# Side-chain choices at a nanobody–PadR interface

The starting design is a 122-residue nanobody that sits with its CDR2 and CDR3 loops against a PadR N-terminal domain-containing transcription regulator from Gemmatimonadota. The structures here are computer models, and binding effects are predicted from them rather than measured.

Target sequence: MPRSLGVTSLRILGAIRDGVAYGLDIVAHTGMPSGTVYPTLGRLKRSGLVRAHWEDQRVAEREGRPRRRYYELTPDGSAALSEGVARFRSLAADLAPETGSR

Starting nanobody: QVQLQESGGGLVQAGGSLRLSCTTSGFDFSLYVPSWFRQAPGEEREFVGAITRSGGSTYYADSVKGRFTISRDNAKNTFYLQMNSLKTEDTAVYYCAASKYLSPSSFDVDYWGQGTQVTVSS

Folding the sequences together gives this model.
């Protein structure tokens, strides 16, 4: 399991935590291209950080579209997200100027 | 016991504003995506909008974009629909809803409110 996730992975995990679970919705939510989002979802799934499931077929039929693949965080995914956010928060604090510098 | 209860419906003149509230209990509201749906007589229930679990992003049906605003207050287990520039076409029973995932489909909704009538007169 990777311990140092990059910004792309963390943004995707954050979207999924937030309930944005369908690939095209993740694209729209994050503003990242589909050519980045979908391969990253594949890697996150292979690493055990997310899992995927298919939409109920009857919902897709009622909506007149192909079945959607929804993602959710695994416990490892939630932990990796929390660790990654903490690391970036620490980096931002290290790089920020002291308060009152103008 | 899971409960979603709408309030704030009523009669309003076209061009006016209303604010709906949905108070929730019996489940962990912070883990859900709240949404609003509406149903006019003789029509199917249609998606109005949703807000993410954190409240950081909102999504709206095209017919209401720019006029309606969804917000949530996790501390109060409540979410809201601010409706501005109301049109007679907005007349409907409004339902609050909660789902695990963001979706405009009523079939993905886990919990429904009882509905509140909004009537927009010309």
């Amino acid at each position: 399991m990777p311990r140092s996730l990059g910004v792309t992975s963390l943004r995707i995990l954050g979207a999924i935590r937030d309930g944005v679970a369908y690939g095209l919705d993740i694209v729209a939510h994050t503003g990242m291209p589909s050519g980045t989002v979908y391969p990253t979802l594949g890697r996150l799934k292979r690493s055990g950080l997310v899992r995927a499931h298919w939409e109920d077929q009857r919902v897709a039929e009622r909506e007149g579209r192909p079945r959607r693949r929804y993602y959710e965080l695994t416990p490892d995914g939630s932990a990796a997200l929390s660790e990654g956010v903490a690391r970036f928060r620490s980096l931002a604090a290290d790089l920020a100027p002291e308060t009152g510098s103008r | 016991q899971v409960q979603l209860q709408e309030s704030g419906g009523g009669l309003v003149q076209a061009g006016g504003s209303l604010r709906l509230s949905c108070t929730t209990s019996g489940f962990d509201f912070s883990l859900y995506v709240p949404s609003w749906f509406r149903q006019a007589p003789g029509e199917e229930r249609e998606f109005v909008g949703a807000i993410t679990r954190s409240g950081g992003s909102t999504y709206y049906a095209d017919s209401v974009k720019g006029r309606f605003t969804i917000s949530r207050d996790n501390a109060k287990n409540t979410f809201y629909l601010q409706m501005n520039s109301l049109k007679t076409e907005d007349t409907a029973v409004y339902y609050c809803a909660a789902s695990k995932y963001l979706s405009p489909s009523s079939f993905d909704v886990d919990y429904w409110g009882q509905g509140t009538q909004v009537t927009v007169s010309s």

Numbering runs sequentially along each chain, with no antibody scheme. CDR2 gathers around target residues R17, D18 and G19 and reaches H29. CDR3 runs from the target's G19–A21 loop across a strand surface to the helix carrying V59, R62 and E63. Each candidate is made from, and compared with, the best design so far, called the parent.

## The target's G19 loop and neighbouring helix

L102K changes a CDR3 leucine whose backbone hydrogen-bonds to that of target G19. The predicted call is no difference, and leucine stays. Lysine keeps the backbone bond, touches target V20 and forms a salt bridge with D25, but the cost of desolvating those charges may cancel the benefit.

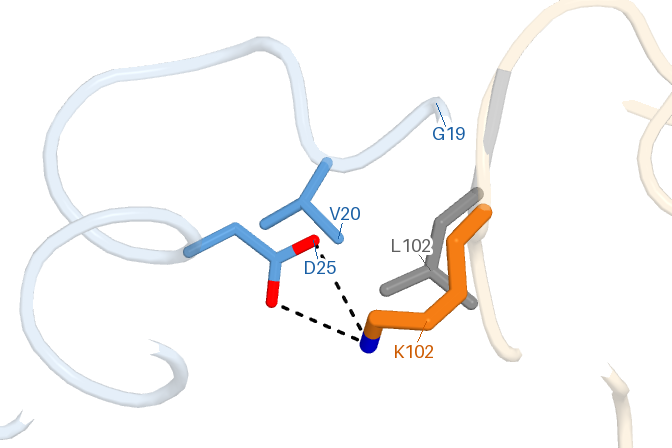
L102K beside target G19, V20 and D25, with the old side chain gray, the new one orange and target residues blue. Only one of the repeated predictions is pictured each time, with dashes for its possible hydrogen bonds; only those that persist from model to model count as bonds in the text.

Y59L replaces the CDR2 tyrosine that hydrogen-bonds to target H29. If it is applied, binding is expected to stay flat, so the parent is kept. Leucine makes no lasting target contact, which suggests that the tyrosine's bond contributes little.

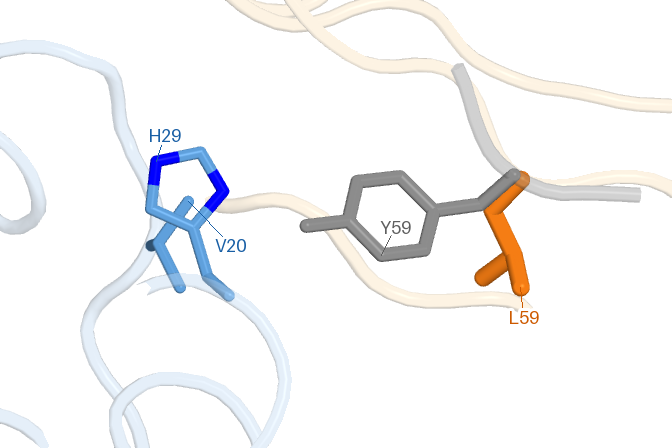
Y59L with target V20 and H29.

## CDR3 along the strands and the E63 helix

S105R puts arginine where a serine touches and hydrogen-bonds to target E63. This variant is predicted to lose affinity and is dropped. It cannot be placed reliably on the target. Despite the complementary charge, arginine may be too long for a spot that suits a small hydroxyl.

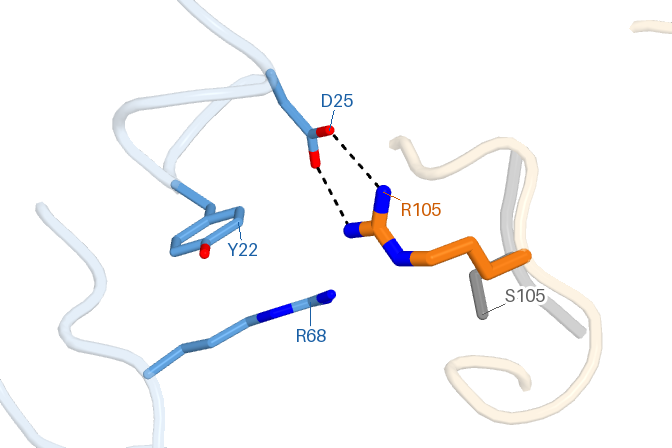
S105R, with the parent overlaid on the new pose, and target Y22, D25 and R68.

Y101T removes a ring that rests against target A21 and H53 and hydrogen-bonds to E72. Following this substitution, the nanobody is predicted to bind far less tightly, so tyrosine stays. The new contacts are uncertain, but threonine probably cannot cover the same surface or reach as far with its hydroxyl.

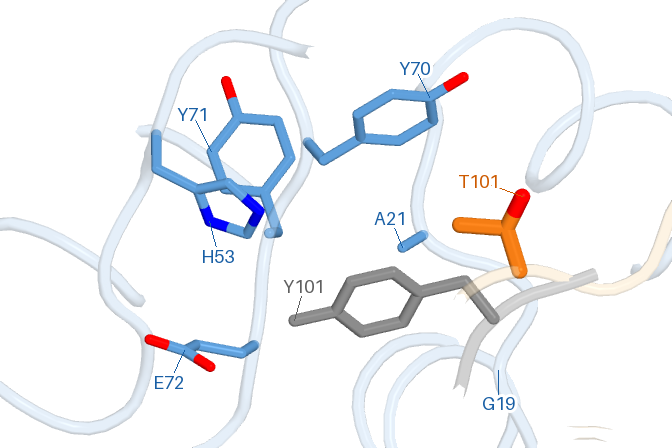
Y101T with target G19, A21, H53, Y70, Y71 and E72.

F107Y adds a hydroxyl to the ring lying against target V59 and R62. The modelled hold is neither tighter nor looser, and phenylalanine is retained. Tyrosine touches the same residues, and its hydroxyl apparently adds nothing useful.

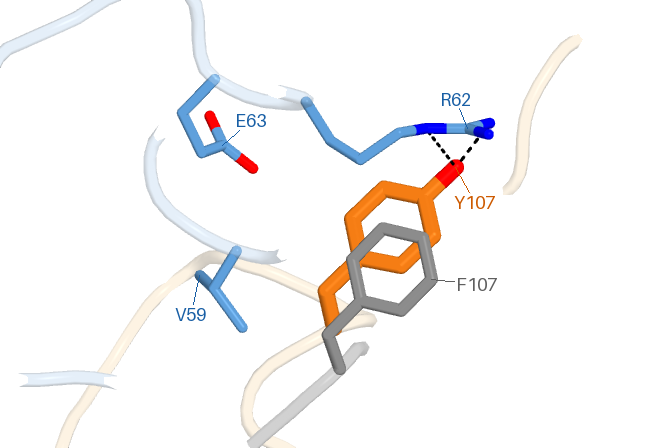
F107Y with target V59, R62 and E63.

## Around the target's acidic D18 and E55

R53F+S54E+Y59L remodels CDR2. In the parent, R53 lies along target R17, D18 and G19 with hydrogen bonds to the backbone there, while S54 bonds to D18 and Y59 to H29. The candidate's predicted affinity comes out far behind, and it is discarded without a dependable picture of its contacts. Y59L alone is neutral, so suspicion falls on the other substitutions. Glutamate could repel target D18, although its effect cannot be separated from the loss of arginine.

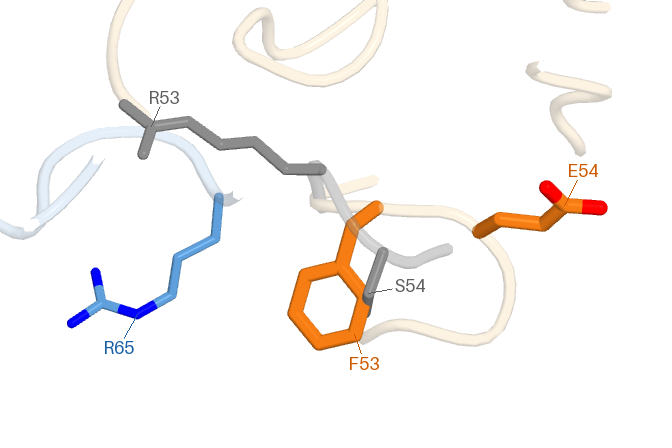
R53F and S54E, with the parent overlaid on the new pose, and target R65.

D108H replaces a CDR3 aspartate that sits close to the like charge of target E55. The computed call is better, and this becomes the parent. Histidine hydrogen-bonds to target E55 and Y70 and nestles against both, as well as V59. Elsewhere, binder Y101 gains contact with target Y70, and binder R53 adds a backbone hydrogen bond to D18. Trading repulsion for a compatible polar ring likely explains the gain.

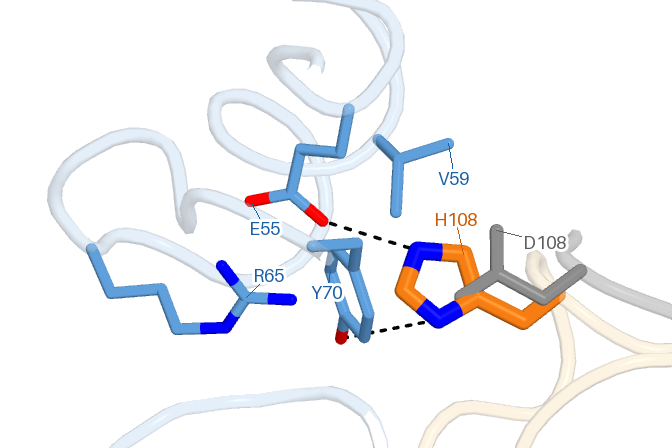
D108H with target E55, V59, R65 and Y70.

## In and around the contact loops

S103W puts a bulky ring on CDR3 where serine only grazes target Y70. If it is applied, predicted binding goes down sharply, so serine stays. No trustworthy placement emerges, and there may simply be too little room for tryptophan.

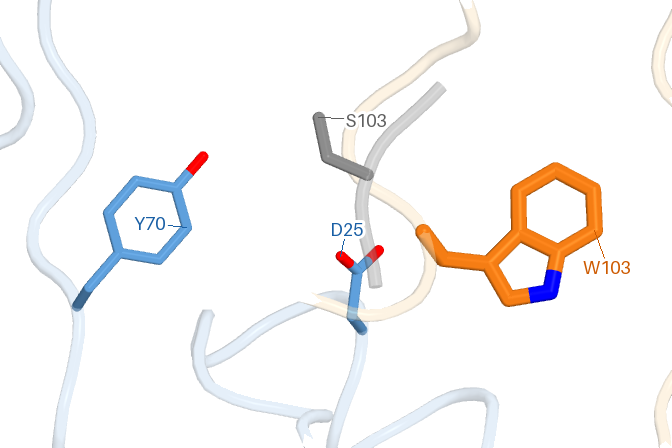
S103W with target D25 and Y70.

R53H+S105L+F107D alters the arginine along target R17–G19, the serine bonded to E63, and the phenylalanine against V59, R62 and E63. The variant is expected to lose much of its affinity and is set aside. Its binding geometry is unresolved. Leucine cannot reproduce serine's side-chain hydrogen bond, but any of these substitutions could contribute.

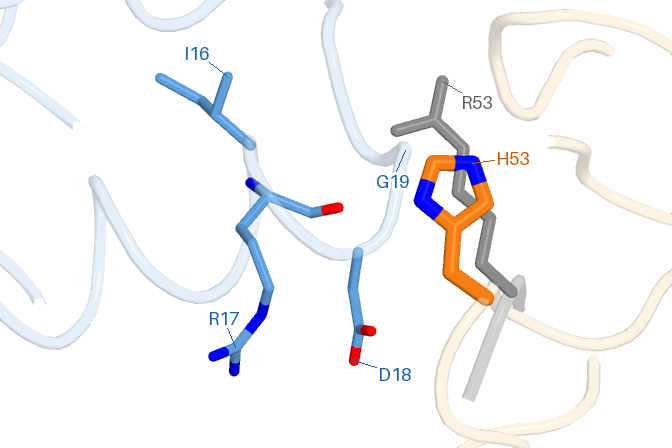
R53H with target I16, R17, D18 and G19.

S99Q lengthens a CDR3 residue that has no consistent contact with the target. With this substitution, the nanobody is predicted to bind more tightly, and Q99 is carried forward. Glutamine makes no lasting contact either, and binder H108 loses its hydrogen bond to target E55, so the contacts do not explain the gain.

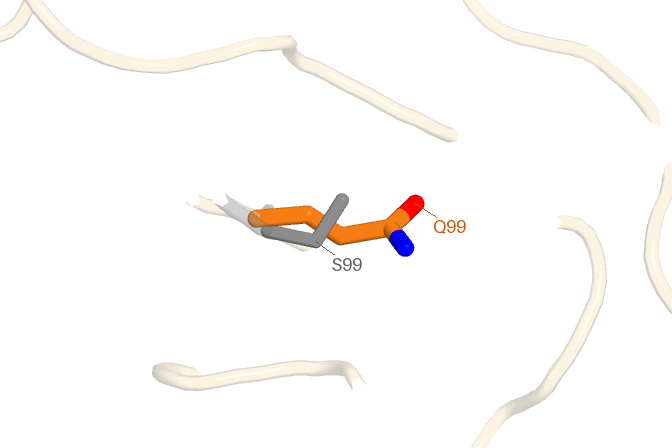
S99Q, with no target residue close enough to be drawn.

S106P changes another CDR3 serine without a regular target partner. The predicted effect is a far looser hold, and the parent stands. The bound arrangement is uncertain. Proline restricts the backbone and removes an amide hydrogen, which could distort the loop between binder residues 105 and 107, both of which touch the target.

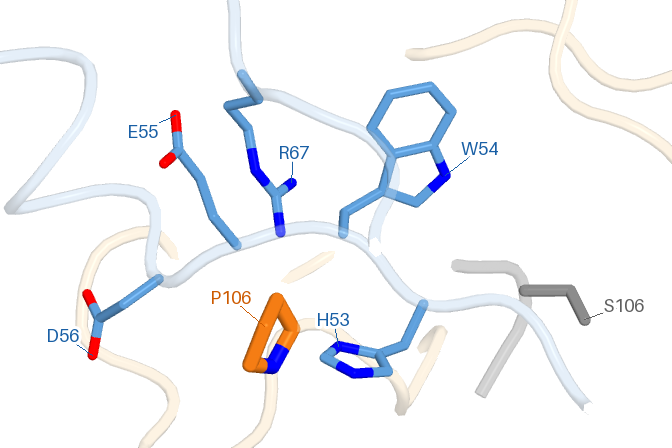
S106P, with the parent overlaid on the new pose, and target H53, W54, E55, D56 and R67.

F107E swaps the ring against target V59 and R62 for an acidic side chain. Computed affinity comes out even with the parent, which keeps phenylalanine. Glutamate still touches V59 and forms a salt bridge with R62, while binder H108 regains its bond to target E55. Charge pairing plausibly makes up for the lost aromatic surface.

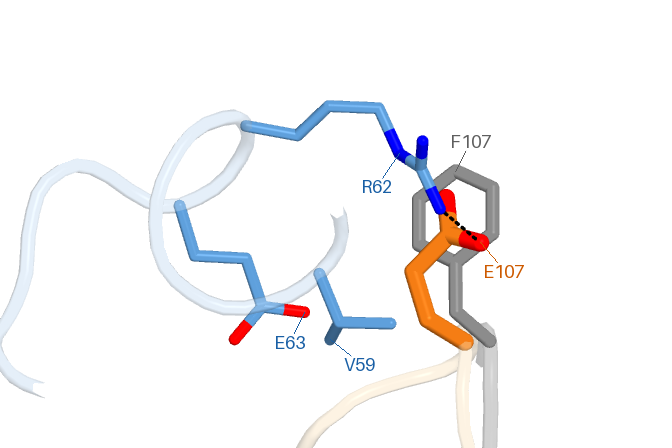
F107E with target V59, R62 and E63.

## The D18 contact and the surrounding loops

T52N changes a CDR2 threonine that both leans on and hydrogen-bonds to target D18. The predicted call is far worse, so threonine stays. Asparagine's contacts cannot be assigned with confidence. It can also donate hydrogen bonds, so the loss suggests that threonine's shorter reach and branched shape matter here.

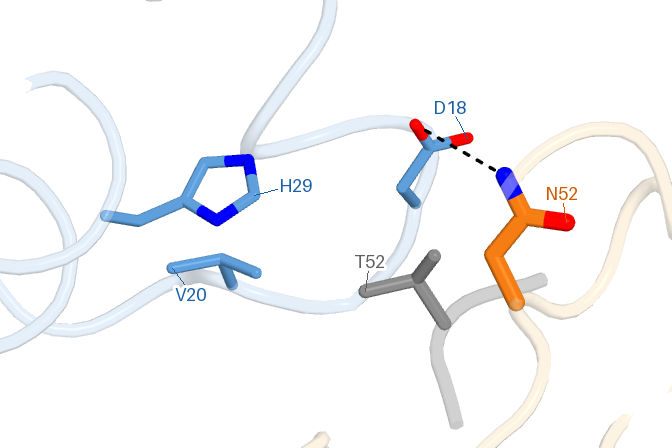
T52N with target D18, V20 and H29.

P34M+R53K+F107E spans all the CDRs. Binder P34 has no stable target contact, R53 lies against target D18 and G19 and bonds to the R17 backbone, and F107 rests on V59 and R62. With these applied together, binding is expected to go up, and the candidate becomes the parent.

M34 also lacks a steady target partner. K53 keeps the D18 and G19 contacts but loses the bond to R17. E107 touches V59 and salt-bridges to R62, and binder H108 recovers its bond to target E55. Since F107E alone is neutral, the gain presumably involves P34M, R53K or an interplay among the substitutions, but none can be credited individually.

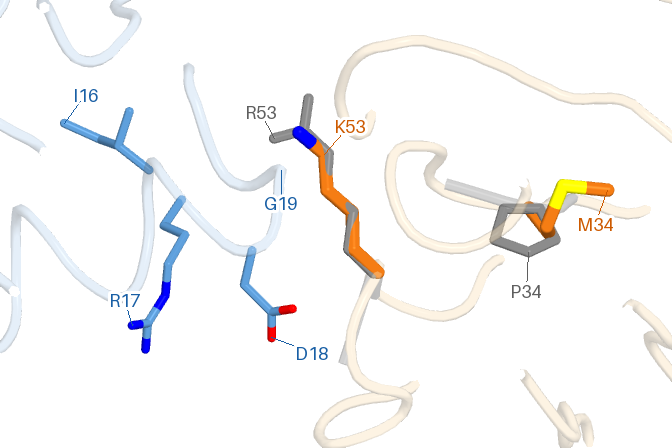
R53K and P34M with target I16, R17, D18 and G19.

K53H+S105L+H108V replaces the lysine against target D18 and G19, the serine bonded to E63, and the histidine against E55 and Y70. This variant is predicted to lose a great deal of affinity and is not kept. It has no convincing placement. Removing hydrogen-bonding side chains opposite both target glutamates is a plausible cause, though K53H may share the blame.

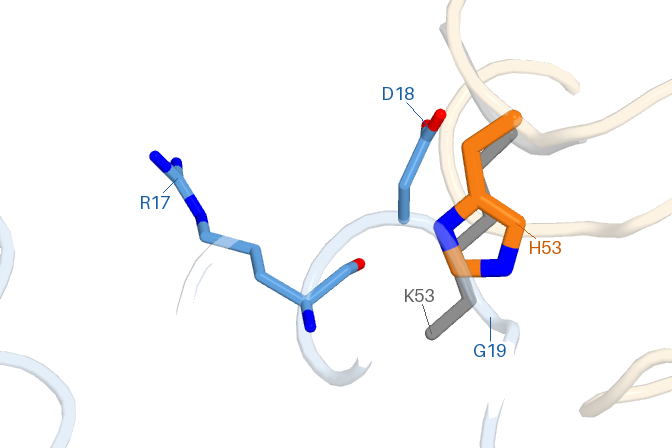
K53H with target R17, D18 and G19.

## CDR3 beside target Y70

S103W returns on the current parent, where serine again only brushes target Y70. Following the substitution, modelled binding is far weaker, and serine is retained. Tryptophan does lie against Y70, but binder Y59 loses its bond to target H29, L102 its contact with D25, and E107 its contact with V59. Accommodating the ring seems to disturb the wider interface.

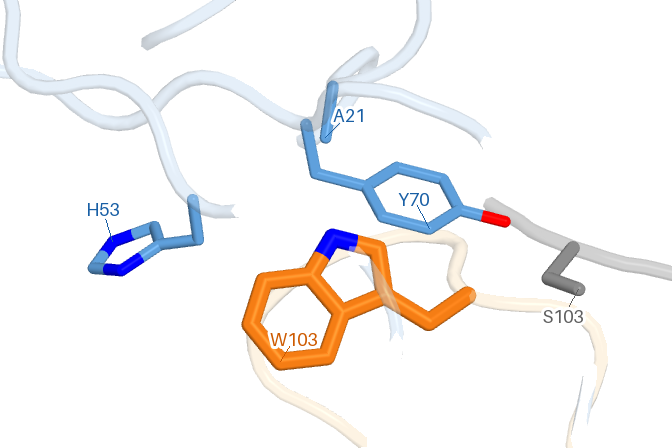
S103W with target A21, H53 and Y70.

S103T adds just a methyl group to that same serine near target Y70. The predicted hold is looser, so the parent stays. Threonine hydrogen-bonds to Y70, and binder K53 gains a bond to the target R17 backbone. However, binder L102 no longer rests against target D25, nor H108 against E55 and Y70. Even modest bulk here appears to cost its neighbours their fit.

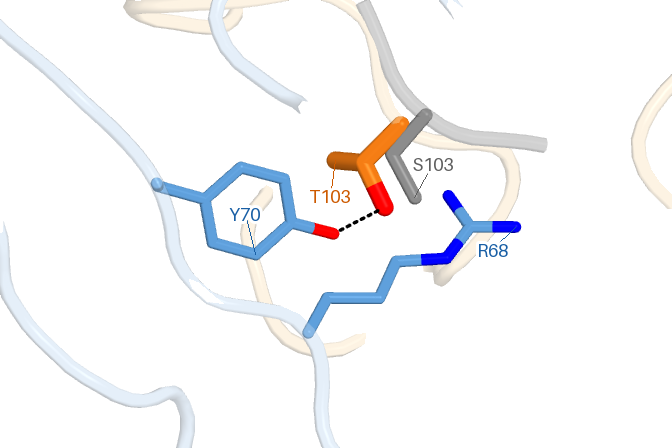
S103T with target R68 and Y70.

## The whole interface

The best design in the series carries P34M+R53K+S99Q+F107E+D108H. It is predicted to bind far better than the start, with moderate confidence in the modelled interface.

Final nanobody: QVQLQESGGGLVQAGGSLRLSCTTSGFDFSLYVMSWFRQAPGEEREFVGAITKSGGSTYYADSVKGRFTISRDNAKNTFYLQMNSLKTEDTAVYYCAAQKYLSPSSEHVDYWGQGTQVTVSS

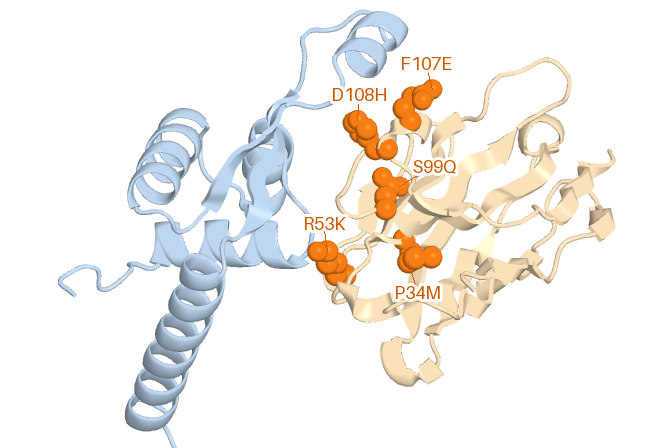
The final complex, with the target pale blue, the binder pale orange and side chains that differ from the start as orange spheres.

The predictions favor a binder that surrounds target D18 with hydrogen bonds from CDR2, using threonine at 52, serine at 54, and the backbone of a lysine or arginine at 53. Of these, only T52 is tested alone. In CDR3, they favor tyrosine at 101 against target A21 and Y70, a small hydroxyl at 105 for E63, and histidine rather than aspartate at 108 beside E55.

Binder position 107 accepts an aromatic ring or glutamate against target V59 and R62, and positions 59 and 102 tolerate the substitutions tried. Q99 is favored for reasons the contacts do not reveal, while M34 is supported only in combination. The changes to avoid are extra bulk at 103, arginine at 105, proline at 106, asparagine at 52 and shrinking Y101 to threonine.